# Side-chain changes in an antibody Fv against mib1

The target is the MIB/HERC2 domain of the E3 ubiquitin-protein ligase mib1 from Xenopus laevis.

Target sequence: SKKITARGIFAGARVVRGVDWQWEDQDGGNGRRGKVTEIQDWSASSPHSAAYVLWDNGAKNLYRVGFEGMSDLKCVQDA

Starting Fv, numbered sequentially along each chain: VH: EVQLVQSGAEVKKPGASVKVSCKASGYDFKAWMMYWVRQAPGQGLEWIGEITPIIGKANFNEKFKSRATLTVDTSTSTAYLELSSLRSEDTAVYYCARDSSLHYWGQGTLVTVSS VL: DIQMTQSPSSLSASVGDRVTITCKASQNIFEDLAWFQQKPGKAPKGLIRSAGSLASGVPSRFSGSGSGTDFTLTISSLQPEDFATYYCQQLYGLYDTFGQGTKVEIK

A model of the two together, with the target as the first chain:
Amino acid sequence: SKKITARGIFAGARVVRGVDWQWEDQDGGNGRRGKVTEIQDWSASSPHSAAYVLWDNGAKNLYRVGFEGMSDLKCVQDA
Amino acid sequence: EVQLVQSGAEVKKPGASVKVSCKASGYDFKAWMMYWVRQAPGQGLEWIGEITPIIGKANFNEKFKSRATLTVDTSTSTAYLELSSLRSEDTAVYYCARDSSLHYWGQGTLVTVSS
Amino acid sequence: DIQMTQSPSSLSASVGDRVTITCKASQNIFEDLAWFQQKPGKAPKGLIRSAGSLASGVPSRFSGSGSGTDFTLTISSLQPEDFATYYCQQLYGLYDTFGQGTKVEIK
């Protein structure tokens, strides 16, 4: 089985910054895309609440996708 | 402007530990992952690990996992790499970099391990 | 771990030469590969991201190509400031890994 966050984010998902984004221009700017590489826990008490993203600009970071109800990311549909 | 300023060179004996600091400025320190890489003399680059400052979570190259510790102090915007049980093959320049895109690097810290 | 194999390990070239450096991954990394340059005594500098996207401020004589497991960095007309060591880096896996490096020297 594969890990899916409470927000429906999973490894391999294409994403853009979400409504709770607070991570400056790590993504290269609003609307720029990345790929989720792994679902992780933001904390021990909050399983499957975070996602590692490799942005198309090459940056990586860990983002909240369910931790404290936050949505740092949202999935995008292919055009 | 983004700056990463590392602590000065260190000379250590085998079996000792070293702690390298990397003081950041010009950006939101807690928001960006800090990346650590080393380069032995005449050799290529070797990833040590990364740390997510806002939660203090580190990931390591398996080679270093038992001997390396990554920490941050968000009040001083400083990241630290500590490497224990040093051996002569740990002689290298140690770099911090802001995230894996490799655009912003510290100046490097030479750690020499010799008996 | 994803192994990255660069070739050649070194080469000698003259100003104006076309230089090609290759990097092979031990498994499919799609386009998640970067190239960077390092001069002696200096920190590395990013050149190419996503296999073929030029970083800001990098001259157009640098280009990258490839996907999957086989990748190429090309310098179309070598300049004096291009004598350096070049590394590839895979960004697909959880643990980034680097190629061994290719030293480009004056012939």

All structures and effects on binding here are computed, not measured, and reflect a model's judgment of the interface.

## Trial 1: heavy-chain A31→I

Heavy-chain A31 in CDR-H1 rests on target W23, while its backbone hydrogen-bonds to target Q26 and N61. What does a larger isoleucine do?

Prediction: By the model, this version is more likely to bind, and it becomes the working design. I31 keeps those contacts and also reaches target E24, probably covering the surface more fully.

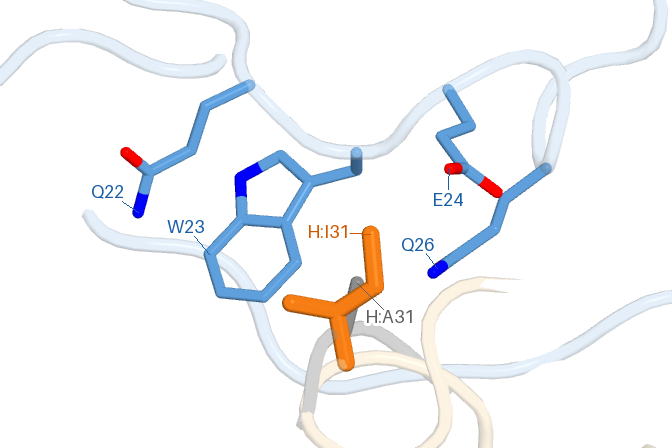
Heavy-chain A31→I, with the old side chain gray, the new one orange, and target Q22, W23, E24 and Q26 blue. The close-ups each come from a single predicted structure, whose polar contacts are dashed; some don't hold up in repeat predictions, and the text doesn't count them.

## Trial 2: light-chain G93→D

Light-chain G93 in CDR-L3 hydrogen-bonds through its backbone to target K60. How does aspartate fare?

Prediction: Binding is less likely in the model, so glycine stays. The backbone bond survives, but the acid adds no salt bridge. The loop may depend on glycine's flexibility.

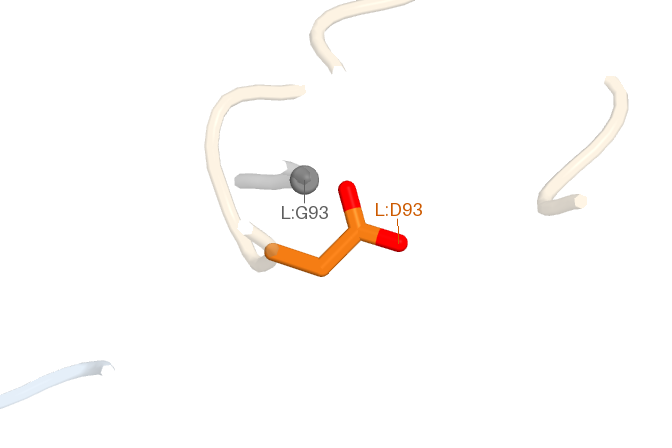
Light-chain G93→D, with no target residue near enough to show.

## Trial 3: heavy-chain D99→Q

Heavy-chain D99 in CDR-H3 only grazes target A59. What happens with a longer, neutral glutamine?

Prediction: The model finds binding more likely, and Q99 joins the working design. It lies against target A59 and K60 and hydrogen-bonds to the target backbone at G58 and K60. Extra reach and an amide that can donate hydrogen bonds plausibly suit this strand.

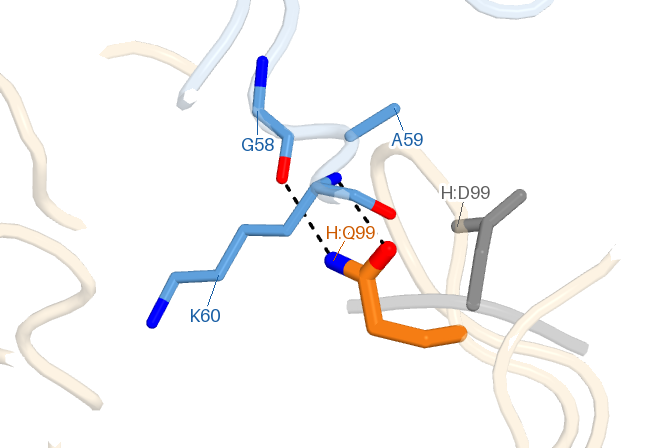
Heavy-chain D99→Q beside target G58, A59 and K60.

## Trial 4: heavy-chain I55→F and N59→Y

In CDR-H2, heavy-chain I55 leans on target W42, and heavy-chain N59 brushes target Y52. What if both become aromatic?

Prediction: The pair is far less likely to bind, by the model, and is dropped. The Fv cannot be placed reliably, so contacts offer no explanation and neither change can be singled out.

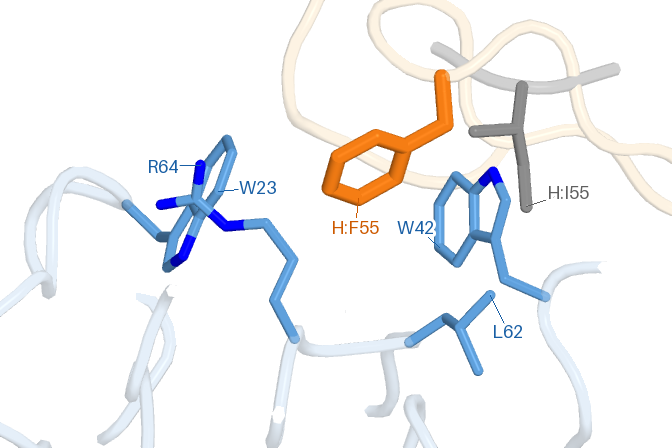
Heavy-chain I55→F with target W23, W42, L62 and R64.

## Trial 5: light-chain S50→T

Light-chain S50 in CDR-L2 makes only faint contact with target D56. Does threonine's extra methyl group matter?

Prediction: The modelled chance of binding is about the same, and serine remains. T50 merely skims target D56 and N57, apparently adding little.

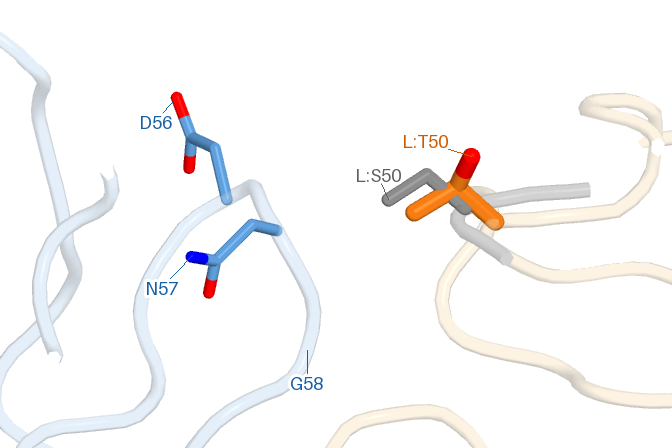
Light-chain S50→T near target D56, N57 and G58.

## Trial 6: heavy-chain I31→F

Heavy-chain I31 lies against target W23 and E24. How does an aromatic ring compare?

Prediction: Phenylalanine leaves the Fv less likely to bind in the model and is not kept. It retains the backbone bonds and touches target Q22 and W23, but loses E24. The large ring may fit this patch less well.

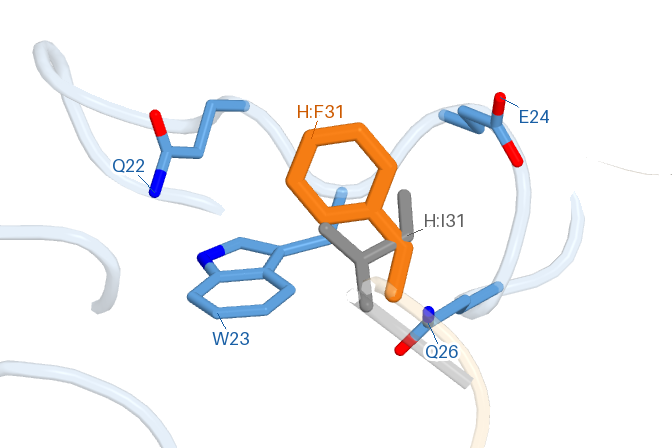
Heavy-chain I31→F among target Q22, W23, E24 and Q26.

## Trial 7: heavy-chain S101→Q and light-chain L91→S

Heavy-chain S101 in CDR-H3 skims target N57, G58 and A59, and the backbone of light-chain L91 in CDR-L3 bonds to target K60. What if the first grows and the second shrinks?

Prediction: The model rates binding far less likely, and both are discarded. Q101 meets target N57 and S91 keeps the backbone bond, so the contacts do not explain the drop. Lost hydrophobic bulk at light-chain 91 is one possibility.

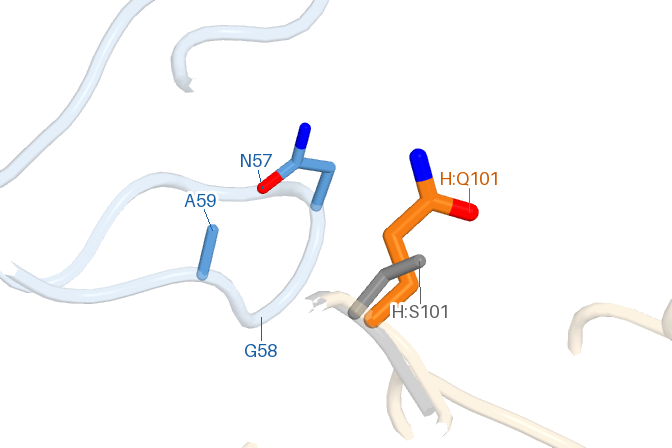
Heavy-chain S101→Q beside target N57, G58 and A59.

## Trial 8: heavy-chain I31→F and I55→L

Heavy-chain I31 covers target W23 and E24, and heavy-chain I55 meets target W42. What comes of replacing both isoleucines?

Prediction: Binding becomes far less likely, by the model, and both isoleucines stay. No dependable bound arrangement emerges. F31 alone costs less, which suggests that L55 adds to the harm, at least in this pairing.

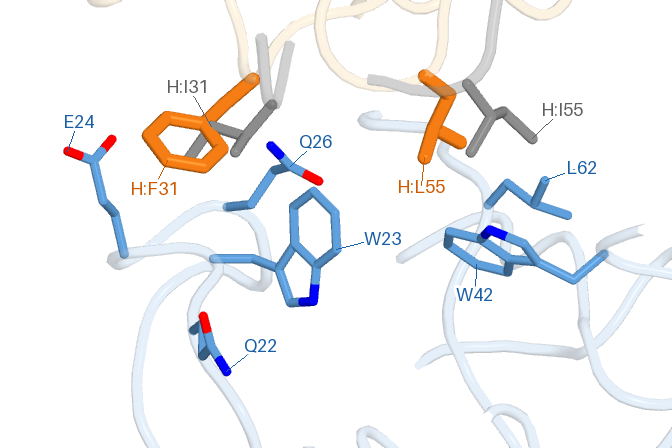
Heavy-chain I31→F and I55→L with target W23, E24, W42 and L62.

## Trial 9: heavy-chain W32→Y and M33→I

In CDR-H1, heavy-chain W32 hydrogen-bonds to target E24 and rests on Q26, while heavy-chain M33 touches target Y52. How do tyrosine and isoleucine compare?

Prediction: The model sees little difference, so the working design stands. Y32 still bonds to target E24, and I33 touches target K60 and N61 instead of Y52. This looks like an even exchange.

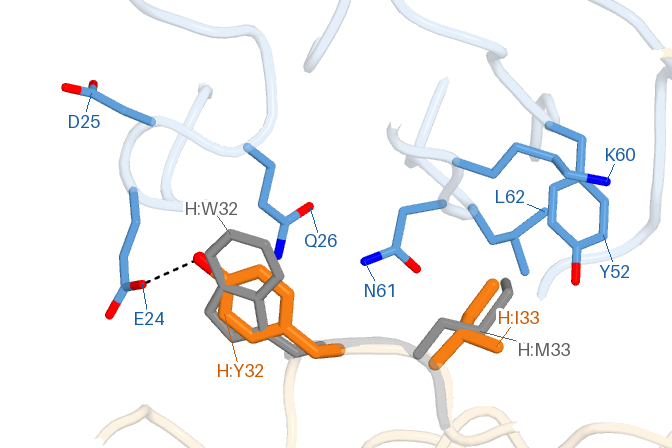
Heavy-chain W32→Y and M33→I with target E24, Q26, Y52, K60 and N61.

## Trial 10: heavy-chain S101→D and light-chain Y92→A

Heavy-chain S101 grazes target N57 through A59, and light-chain Y92 in CDR-L3 leans on target K35. What follows from adding an acid and removing a ring?

Prediction: The Fv is about as likely to bind, by the model, and neither change is kept. D101 settles against target G58, while A92 loses target K35 and only brushes L54. The effects may be small or may cancel.

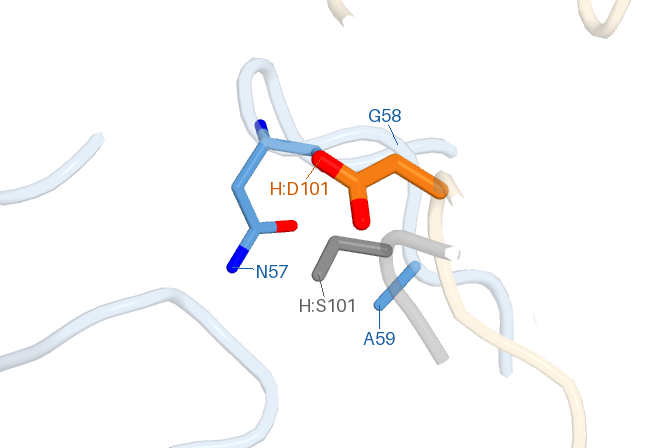
Heavy-chain S101→D near target N57, G58 and A59.

## Trial 11: heavy-chain D28→T and light-chain L94→I

Heavy-chain D28 in CDR-H1 sits near target E24, another acid, and light-chain L94 in CDR-L3 touches target E38. What do threonine and isoleucine do here?

Prediction: Together they make binding more likely in the model, and both enter the working design. T28 hydrogen-bonds to target E24, and I94 spreads across target T37, E38 and Y52. Relieved repulsion, broader packing or both could be responsible.

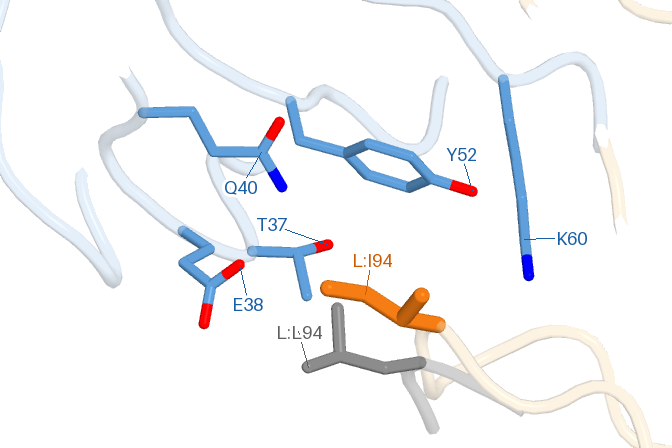
Light-chain L94→I with target T37, E38, Q40, Y52 and K60.

## Trial 12: light-chain S50→F

Light-chain S50 now hydrogen-bonds to the backbone of target D56. What if phenylalanine takes its place?

Prediction: The modelled likelihood of binding falls, and serine is retained. F50 lies across target D56, N57 and G58 but forms no hydrogen bond. A nonpolar ring probably suits this polar turn poorly.

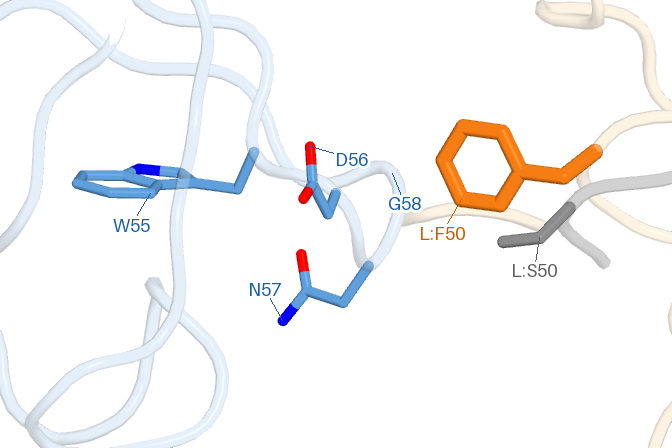
Light-chain S50→F beside target W55, D56, N57 and G58.

## Trial 13: heavy-chain I31→L

Heavy-chain I31 contacts target W23 and E24. Does leucine's different branching matter?

Prediction: Binding is about equally likely by the model, so I31 stays. Leucine makes the same contacts, suggesting that size matters more than branching here.

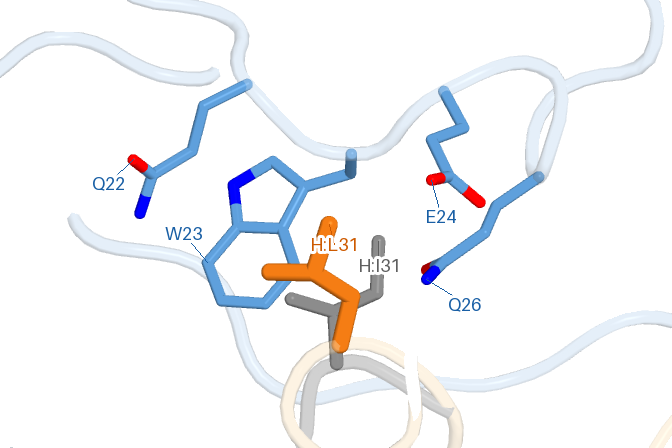
Heavy-chain I31→L with target Q22, W23, E24 and Q26.

## Trial 14: heavy-chain E50→L and light-chain L91→W

Heavy-chain E50 in CDR-H2 hydrogen-bonds to target Y52, and light-chain L91 lies against target K60. How do leucine and tryptophan fare in their places?

Prediction: This version is less likely to bind, by the model, and is set aside. W91 reaches target L54 and G58, but L50 scarcely meets target Y52. The lost hydrogen bond or tryptophan's bulk could be the cause.

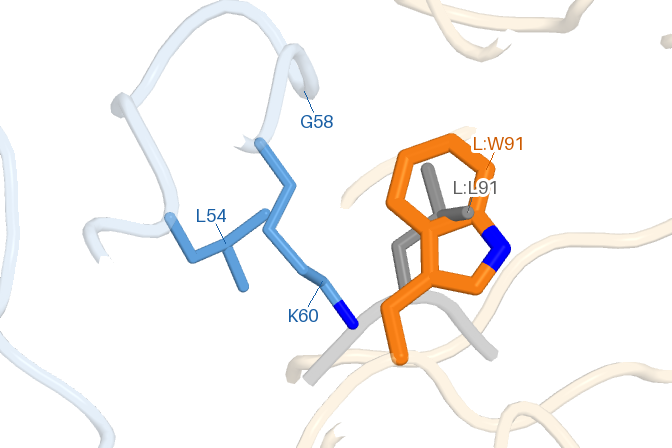
Light-chain L91→W near target L54, G58 and K60.

## Trial 15: heavy-chain L102→E and light-chain L91→I

Heavy-chain L102 in CDR-H3 has no consistent target contact, while light-chain L91 touches target K60. What happens with glutamate and isoleucine?

Prediction: The model judges binding more likely, and the working design takes both. I91 rests on target L54 and G58 and keeps its backbone bond to K60, though heavy-chain Q99 loses its bond to target G58. E102 makes no lasting contact. Isoleucine's fit may explain the gain, but an indirect effect of glutamate cannot be excluded.

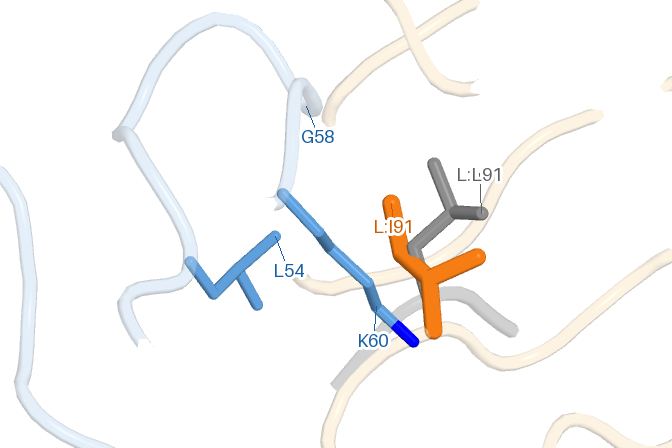
Light-chain L91→I near target L54, G58 and K60.

## Trial 16: heavy-chain I55→W

Heavy-chain I55 sits against target W42. What does a much larger tryptophan do?

Prediction: It makes binding less likely in the model and is dropped. The new side chain touches target W23, W42, L62 and R64 and bonds to the L62 backbone. However, heavy-chain I54 loses target W42 and heavy-chain K57 loses target Q40, so the ring may displace its neighbors.

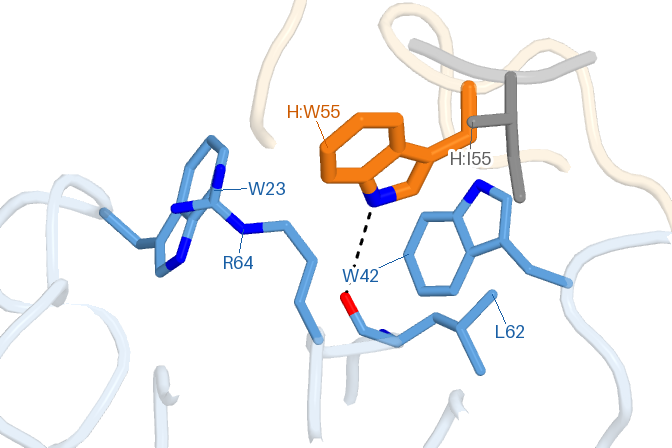
Heavy-chain I55→W among target W23, W42, L62 and R64.

## Trial 17: heavy-chain I31→D and light-chain S50→R

Heavy-chain I31 covers target W23 and E24, and light-chain S50 bonds to the target D56 backbone. What if both become charged?

Prediction: The modelled chance of binding hardly moves, and neither is adopted. D31 keeps target W23 and the backbone bonds but brings its charge near E24. R50 lies along target D56 and G58, perhaps offsetting that repulsion.

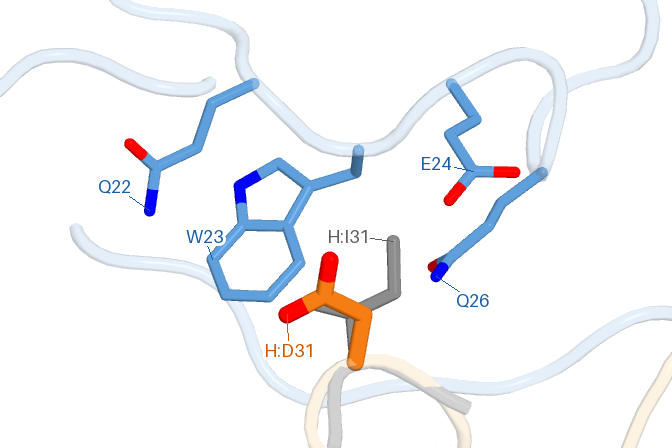
Heavy-chain I31→D with target Q22, W23, E24 and Q26.

## Trial 18: heavy-chain I31→H and light-chain S50→R

Heavy-chain I31 again starts on target W23 and E24, and light-chain S50 on target D56. How does histidine pair with the arginine?

Prediction: By the model, binding is about as likely as before, and the working design is unchanged. H31 hydrogen-bonds to target E24, and R50 to the target D56 backbone. The added polar contact may only repay the cost of shedding water.

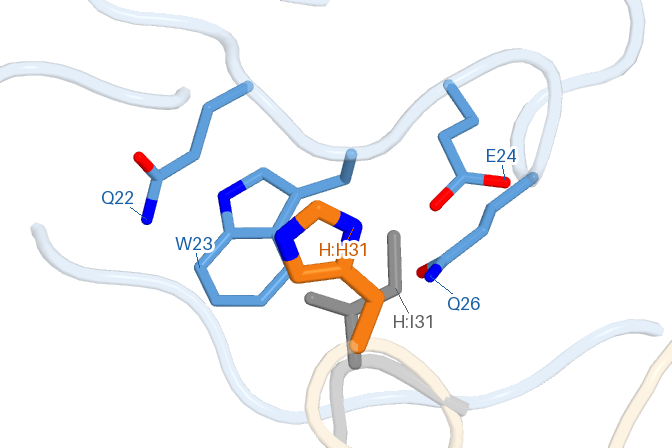
Heavy-chain I31→H with target Q22, W23, E24 and Q26.

## What does this target want from a binder?

The best design comes from trial 15 and carries heavy-chain D28→T, A31→I, D99→Q and L102→E, with light-chain L91→I and L94→I. By the model, it is far more likely to bind than the starting Fv, and its interface is confidently predicted.

Final sequence: VH: EVQLVQSGAEVKKPGASVKVSCKASGYTFKIWMMYWVRQAPGQGLEWIGEITPIIGKANFNEKFKSRATLTVDTSTSTAYLELSSLRSEDTAVYYCARQSSEHYWGQGTLVTVSS VL: DIQMTQSPSSLSASVGDRVTITCKASQNIFEDLAWFQQKPGKAPKGLIRSAGSLASGVPSRFSGSGSGTDFTLTISSLQPEDFATYYCQQIYGIYDTFGQGTKVEIK

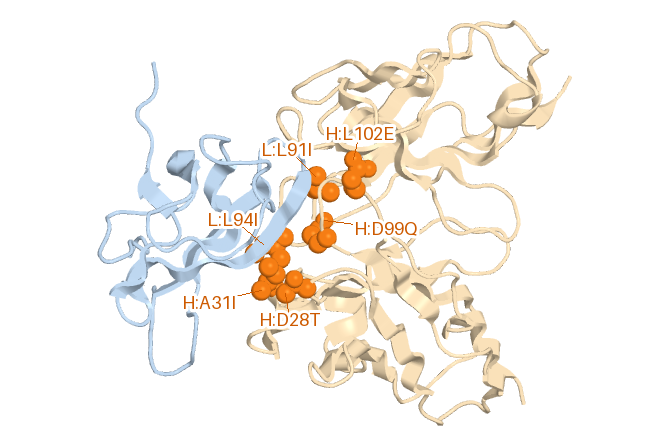
The final complex, with the target pale blue, the binder pale orange and the changed side chains as orange spheres.

At target W23 and E24, the predictions favor a medium aliphatic residue at heavy-chain 31, with neutral hydrogen-bond donors at heavy-chain 28 and 32. Around target K60, they favor glutamine at heavy-chain 99 and glycine at light-chain 93, alongside a salt bridge from light-chain D96, which is never varied. Isoleucine suits heavy-chain 55 against target W42, light-chain 91 against target L54, and light-chain 94 against target E38 and Y52. Support for heavy-chain T28 and E102 and light-chain I91 and I94 comes only from paired changes.

The predictions also favor keeping light-chain 50 polar beside target D56 and, less certainly, preserving the bond from heavy-chain E50 to target Y52. They argue against phenylalanine at heavy-chain 31 or light-chain 50 and against large rings at heavy-chain 55, even when the bigger side chain touches more of the target.